Binder variants against a HEPN domain-containing protein

The target was a HEPN domain-containing protein from Planctomycetota.

Target sequence: MRVGDLSSGASKLANALKQLNIKWDIATEGWHDVRAKAFHKDHIDPLTPSVKETLDALGRLAEVLDRAIRDVSDTDGM

Starting minibinder: DADVAIARLKSRQRSLKAAIRRAAKTHAEPFRSFIAAAIEFKRAVRFLRRIRRAVKRLLGEPVDEEDDEDDD

Modelled complex:
């Protein structure tokens, strides 16, 4: 397990959200329905802030993990 | 904390999946690509949860409970 694994997970998540939004826009291009707008509001819109919160938390976790790994590697207690 | 953020994200992903299942009765061509993207989003969340478990083991924290249920 390495800090790079967190970065890889973060990139996969960010890209997956980007693709989801793109495909939603395409799928609803010809559908100007109130139900399509409600679906977006209820189930897609909330993903963006939740992903951003997760990415921010992962960044802080990566810093903590990196320091912990360096401390163990630098001490006799390995 | 990352645990809270990830749990909230998984909850949102489950809500999206359930909404798609309810809508899937009309498999319109434009929605096929959206559904595929939703599947990839689910896989990204699952991958991240695996990494979180690995981080917990590295830090000596307990890895149990609801994480096992979500792997199914």
């Amino acid at each position: 397990m390495r800090v790079g694994d967190l970065s890889s997970g973060a990139s996969k998540l960010a890209n997956a959200l980007k693709q989801l939004n793109i495909k939603w826009d395409i799928a609803t291009e010809g559908w100007h329905d109130v139900r399509a707008k409600a679906f977006h509001k209820d189930h897609i819109d909330p993903l963006t802030p939740s992903v951003k919160e997760t990415l921010d938390a992962l960044g802080r976790l990566a810093e903590v993990l990196d320091r912990a790994i360096r401390d163990v590697s630098d001490t006799d207690g390995m | 904390d990352a645990d809270v953020a990830i749990a909230r994200l998984k909850s949102r992903q489950r809500s999206l999946k359930a909404a798609i299942r309810r809508a899937a009765k009309t498999h319109a061509e434009p929605f096929r690509s959206f559904i595929a993207a939703a599947i990839e989003f689910k896989r990204a969340v699952r991958f991240l949860r695996r990494i979180r478990r690995a981080v917990k083991r590295l830090l000596g924290e307990p890895v149990d409970e609801e994480d096992d249920e979500d792997d199914d």

All structures were computed, and every binding outcome is a prediction drawn from a modelled interface rather than a measurement.

(1) The first design made the binder edits F47->I and A54->V, where F47 had rested against target G9 and A54 against target M1. Predicted binding was about the same, and the start remained the running best. I47 only grazed target K12, while V54 kept the M1 contact.

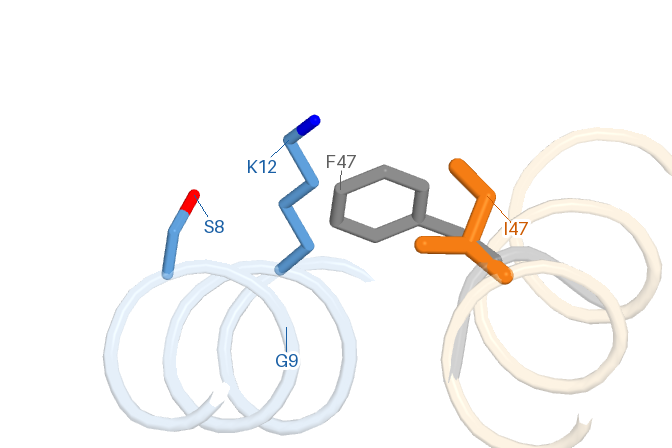
F47->I near target S8, G9 and K12, with the old side chain in gray, the new one in orange and target residues in blue. Only one of the repeated predictions is pictured each time, with dashes for its possible hydrogen bonds; some don't hold up in repeat predictions, and the text doesn't count them.

(2) L48->N and I51->T replaced residues touching target L58 and target D5 and L6, respectively. The pair gave a predicted gain and was carried forward. N48 hydrogen-bonded to the backbone of target G9, and T51 kept the isoleucine's contacts. Glycine leaves its backbone accessible to a small amide, which may explain the gain, although neither edit was tested alone.

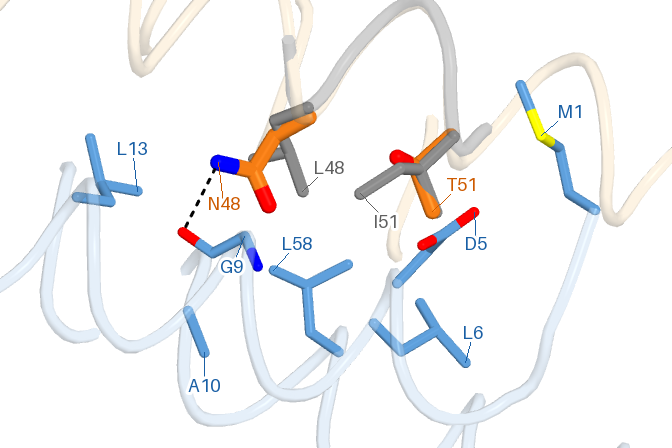
L48->N and I51->T with target D5, L6, G9 and L58.

(3) P30->M changed a proline that grazed target A27, and N48->F replaced the hydrogen-bond partner of target G9. The design was predicted to bind far worse than the running best and was dropped. It could not be placed reliably on the target. A ring may have been too bulky beside G9, but the proline edit could also have been responsible.

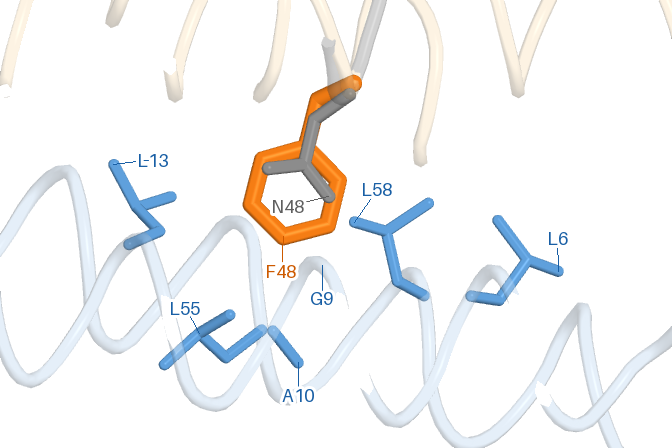
N48->F with target G9, A10, L13 and L58.

(4) F34->S was combined with F47->Y. F34 had nestled among target L20, K23, W24, F39 and I44, and F47 against target D5, G9 and K12. Computed binding went down sharply, and neither edit was kept. S34 made only a hydrogen bond to the target K23 backbone, while Y47 lay along target S8, G9 and K12. Emptying a largely hydrophobic pocket was the likely cost, though this design did not separate the edits.

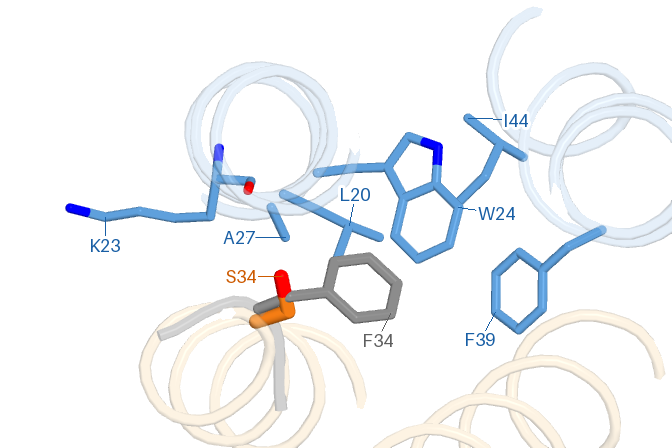
F34->S among target L20, K23, W24, F39 and I44.

(5) E40->L altered a residue in marginal contact with target A16. Predicted binding hardly moved, so the running best stood. L40 was equally peripheral, probably leaving little of its hydrophobic surface buried.

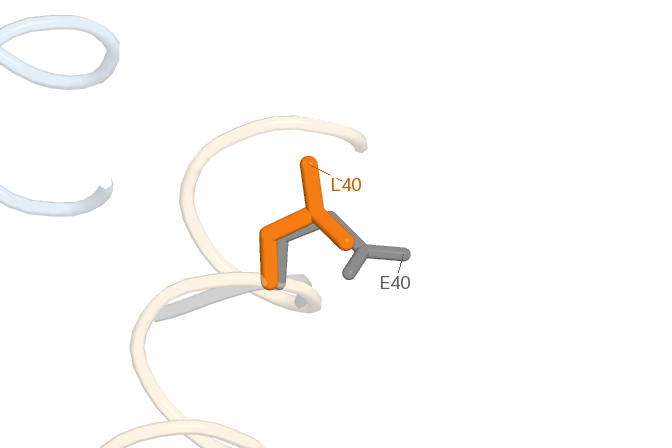
E40->L, with no target residue close enough to be drawn.

(6) I6->L and S33->G changed an isoleucine that skimmed target T54 and L58 and a serine lying against target K23. Together they were predicted to improve binding and entered the running best. Binder L6 settled against target T54, G33 scarcely reached K23, and binder L16 gained contact with target L20. The binder may have seated more closely, but the credit could not be divided.

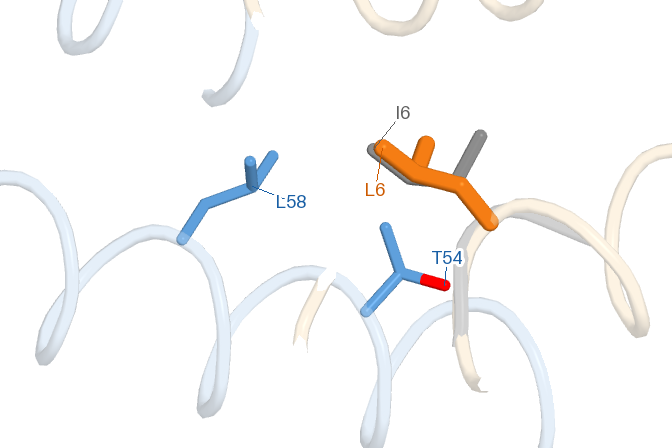
I6->L with target T54 and L58.

(7) F47->R replaced a ring then touching target G9 and K12. Computed binding stayed level, and F47 was retained. R47 kept both contacts and hydrogen-bonded to target S8, but its positive charge lay near that of K12, so the effects may have cancelled.

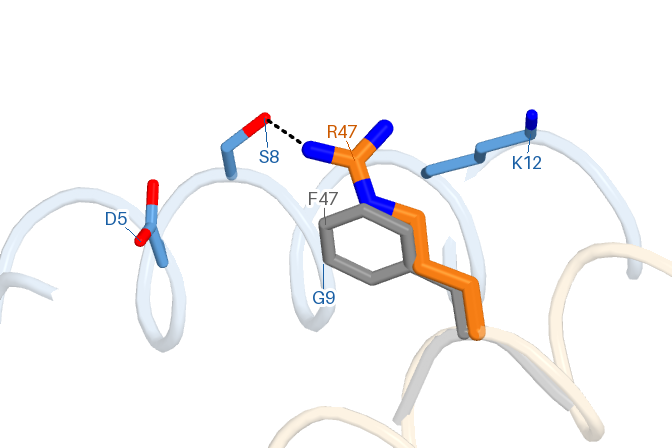
F47->R with target D5, S8, G9 and K12.

(8) F31->L shortened a side chain that contacted target W24, A27, T28 and W31. The result was a large predicted gain, and this design became the running best. L31 kept only the W31 contact, but binder A23 now met target W31, binder H27 hydrogen-bonded to it, and binder I20 reached target F39. The phenylalanine had probably held this stretch of helix away from the target despite its own extensive contacts.

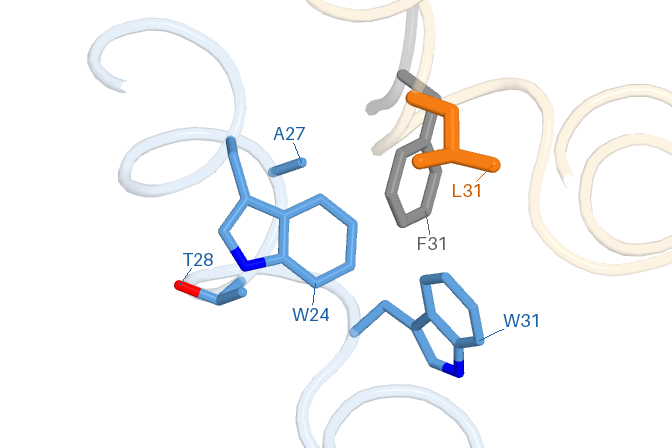
F31->L with target W24, A27, T28 and W31.

(9) D1->W changed the binder's first residue, which brushed target A57 and R60, and A38->D changed a helical residue just reaching target L20. The pair was predicted to impair binding severely and was discarded. W1 and D38 only grazed A57 and L20, respectively, so the contacts did not explain the result. A charge beside the hydrophobic L20 was one possible cause.

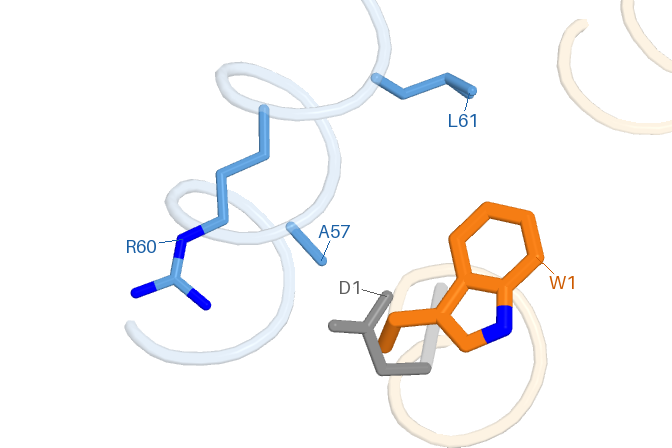
D1->W with target A57, R60 and L61.

(10) L16->Y enlarged a residue resting against target F39. A large predicted loss followed, and leucine was kept. Y16 touched target F39, H43 and L47, but binder S15 and A19 lost their hold on H43, and binder H27 lost its hydrogen bond to target W31. The ring seemed to make room for itself at its neighbours' expense.

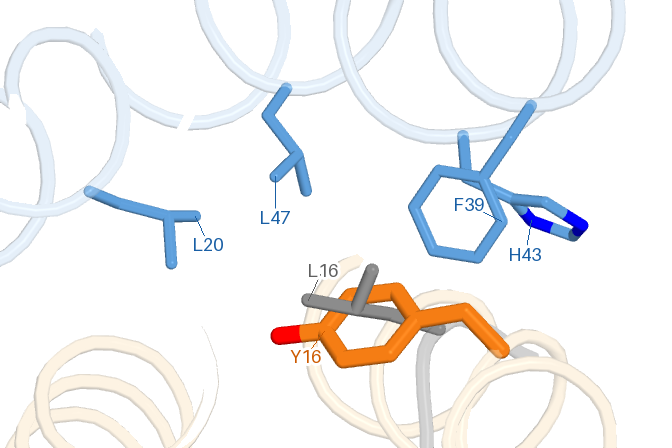
L16->Y with target L20, F39, H43 and L47.

(11) R8->K was paired with F47->R. R8 had formed a salt bridge with target E53, and F47 had touched target D5, G9 and K12. Predicted binding was essentially unchanged, and neither edit was adopted. K8 lost the bridge and only brushed target S50, while R47 again bonded to target S8 near K12. The salt bridge therefore appeared dispensable here.

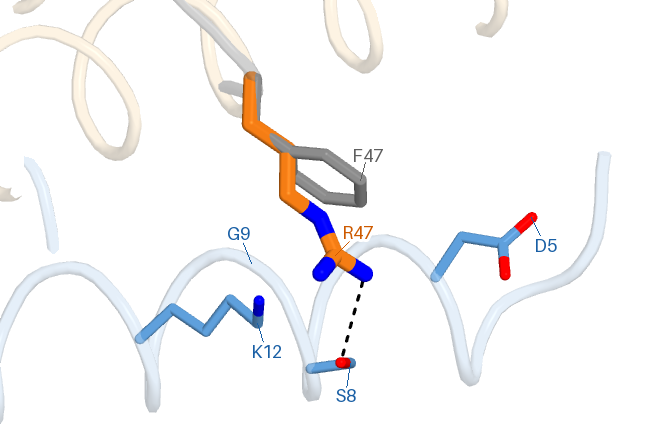
F47->R beside target D5, S8, G9 and K12.

(12) F41->V trimmed a ring surrounded by target L13, A16, L17, L47 and V51. The design was predicted to bind about as well as the running best, which was retained. V41 touched target A16 and L20, and binder L9 regained a backbone hydrogen bond with target S50. A smaller hydrophobic residue apparently sufficed in this patch.

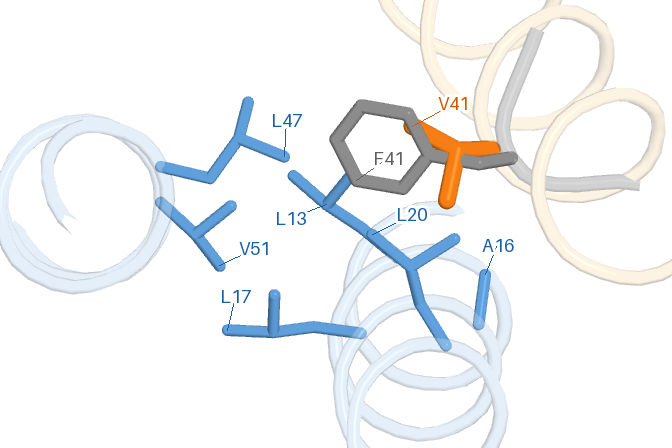
F41->V among target L13, A16, L17, L20, L47 and V51.

(13) R12->Y replaced an arginine lying against target P46. Computed binding held steady, and R12 stayed. Y12 touched P46 and also target S50, suggesting that either side chain could cover this surface and that the charge mattered little.

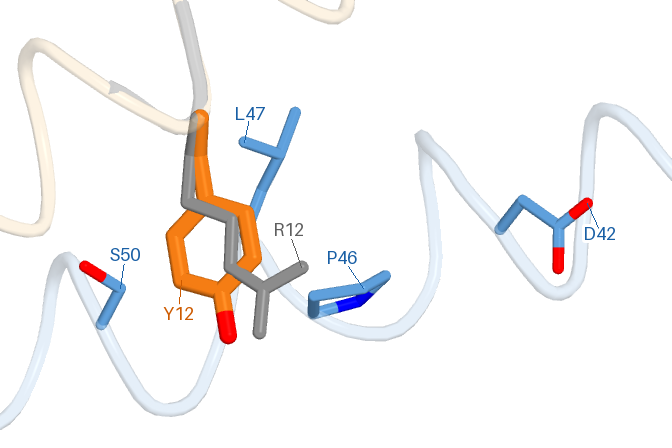
R12->Y with target D42, P46, L47 and S50.

(14) F47->R was next made alone on the running best, where the ring met target D5, G9 and K12. No appreciable change in binding was predicted, and the edit was set aside. R47 hydrogen-bonded to target S8, a benefit perhaps offset once more by repulsion from K12.

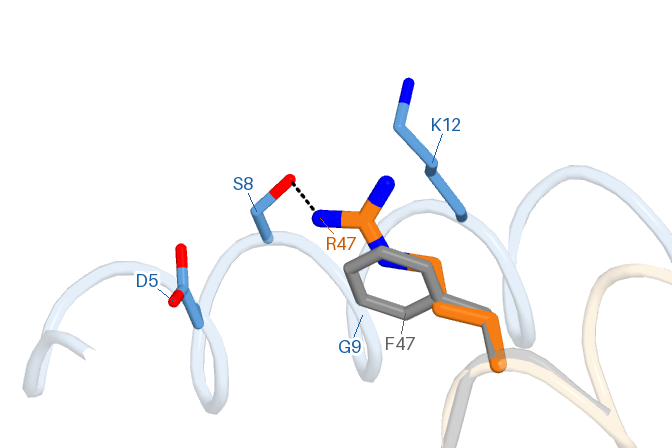
F47->R near target D5, S8, G9 and K12.

(15) L16->W and H27->V replaced the leucine against target F39 and the histidine bonded to target W31. Computed binding went down steeply, and both edits were dropped. No reliable binding arrangement emerged. Crowding at binder position 16, as suspected for tyrosine, and removal of the hydrogen bond could each have contributed.

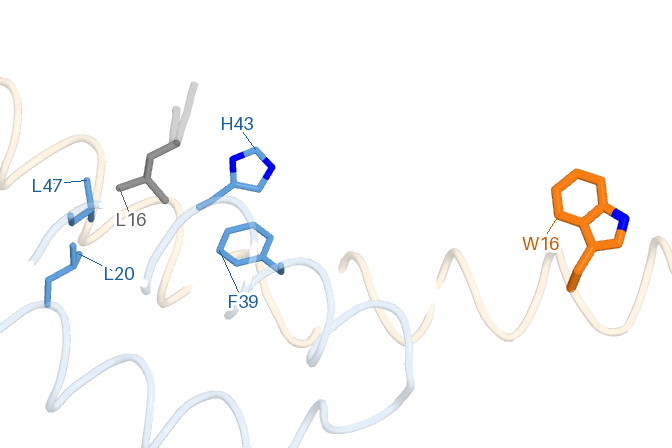
L16->W laid onto the earlier design's pose, with target L20, F39, H43 and L47.

(16) A19->T changed an alanine against target F39 and H43, while H27->N changed the partner of target W31. This design was predicted to bind far worse and was not kept. T19 added a hydrogen bond to H43, but N27 made no stable contact, and binder I20, A23 and P30 lost contacts with target F39, W31 and G30, respectively. Either edit may have loosened this region.

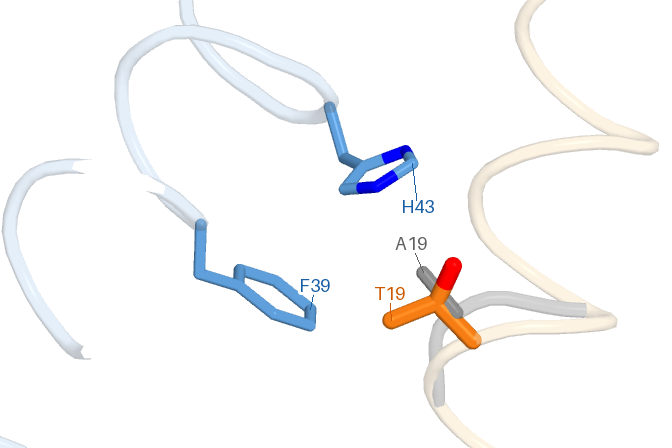
A19->T with target F39 and H43.

(17) H27->F and R52->M altered the residue bonded to target W31 and one touching target L61. They produced a large predicted loss, leaving the running best in place. F27 and M52 still touched those partners, but the hydrogen bond disappeared, along with the same I20, A23 and P30 contacts as in design 16. That shared pattern pointed to the histidine without isolating it.

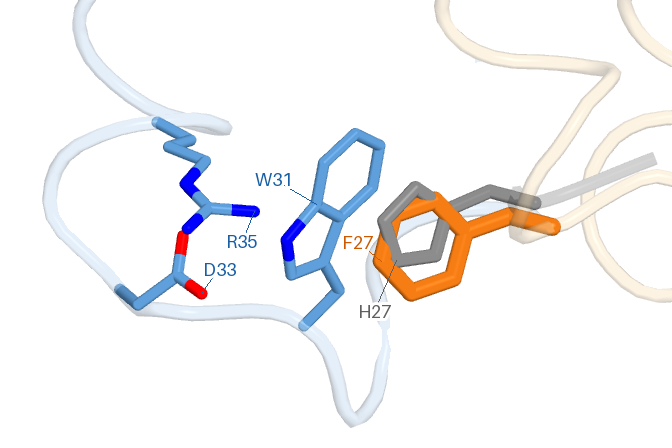
H27->F with target W31, D33 and R35.

(18) F47->Y added a hydroxyl to the ring beside target D5, G9 and K12. Predicted binding was similar, and the edit was not carried forward. Y47 still lay against G9 and K12. This tolerance suggested that F34->S had caused the loss in design 4.

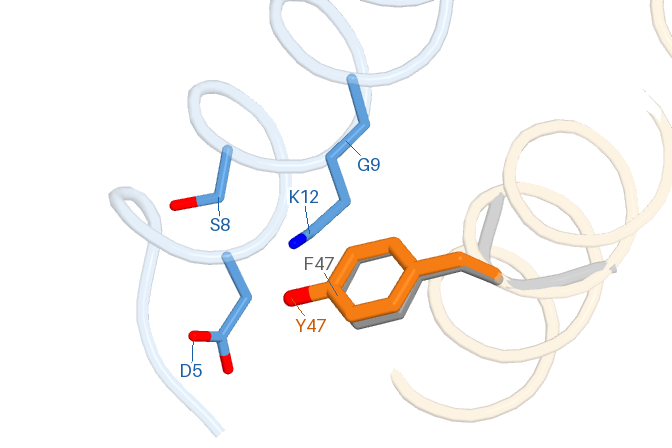
F47->Y with target D5, S8, G9 and K12.

(19) F47->L put an aliphatic side chain in place of the same ring against target D5, G9 and K12. Computed binding remained about the same, and the running best was unchanged. L47 only skimmed G9 and K12, implying that the ring's contacts contributed little.

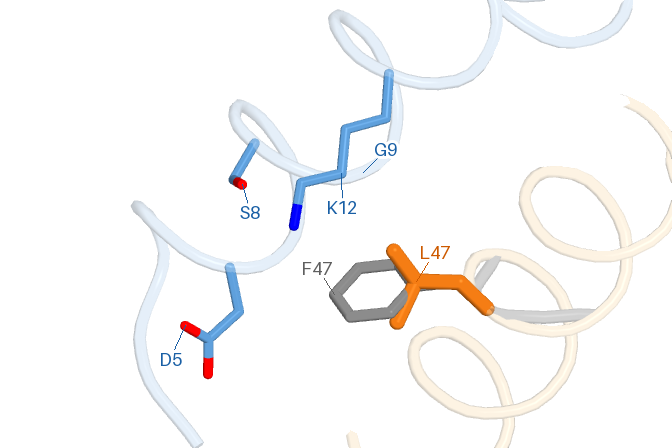
F47->L with target D5, S8, G9 and K12.

The best design overall was design 8, which carried I6->L, F31->L, S33->G, L48->N and I51->T. It was predicted to bind far better than the start, with a confidently modelled interface.

Final sequence: DADVALARLKSRQRSLKAAIRRAAKTHAEPLRGFIAAAIEFKRAVRFNRRTRRAVKRLLGEPVDEEDDEDDD

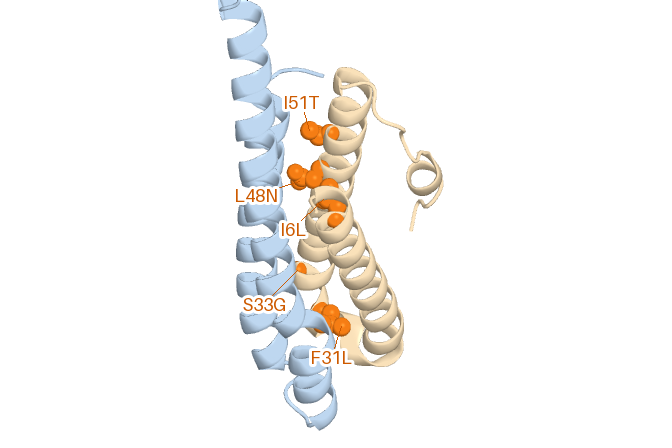
The final complex, with the target in pale blue, the binder in pale orange and side chains that differ from the start as orange spheres.

The predictions favored a close fit around target W31, F39 and H43, with leucine rather than an aromatic residue at binder positions 16 and 31. Paired edits also supported a large hydrophobic residue at binder position 34, filling the pocket by target L20 and W24, and a histidine at position 27 to hydrogen-bond with target W31. Near target D5 and G9, the small polar binder pair N48 and T51 was favored, and binder L6 and G33 likewise helped as a pair.

Binder position 47 accepted varied side chains without predicted benefit, as did positions 8, 12, 40, 41 and 54 for the one substitution tried at each. The predictions argued against extra bulk at binder positions 16 and 31 and, less certainly, against a small polar residue at 34, replacement of H27, a ring at 48 or an acid at 38. Overall, they favored side chains that let their neighbours reach the target over those that merely made more contacts of their own.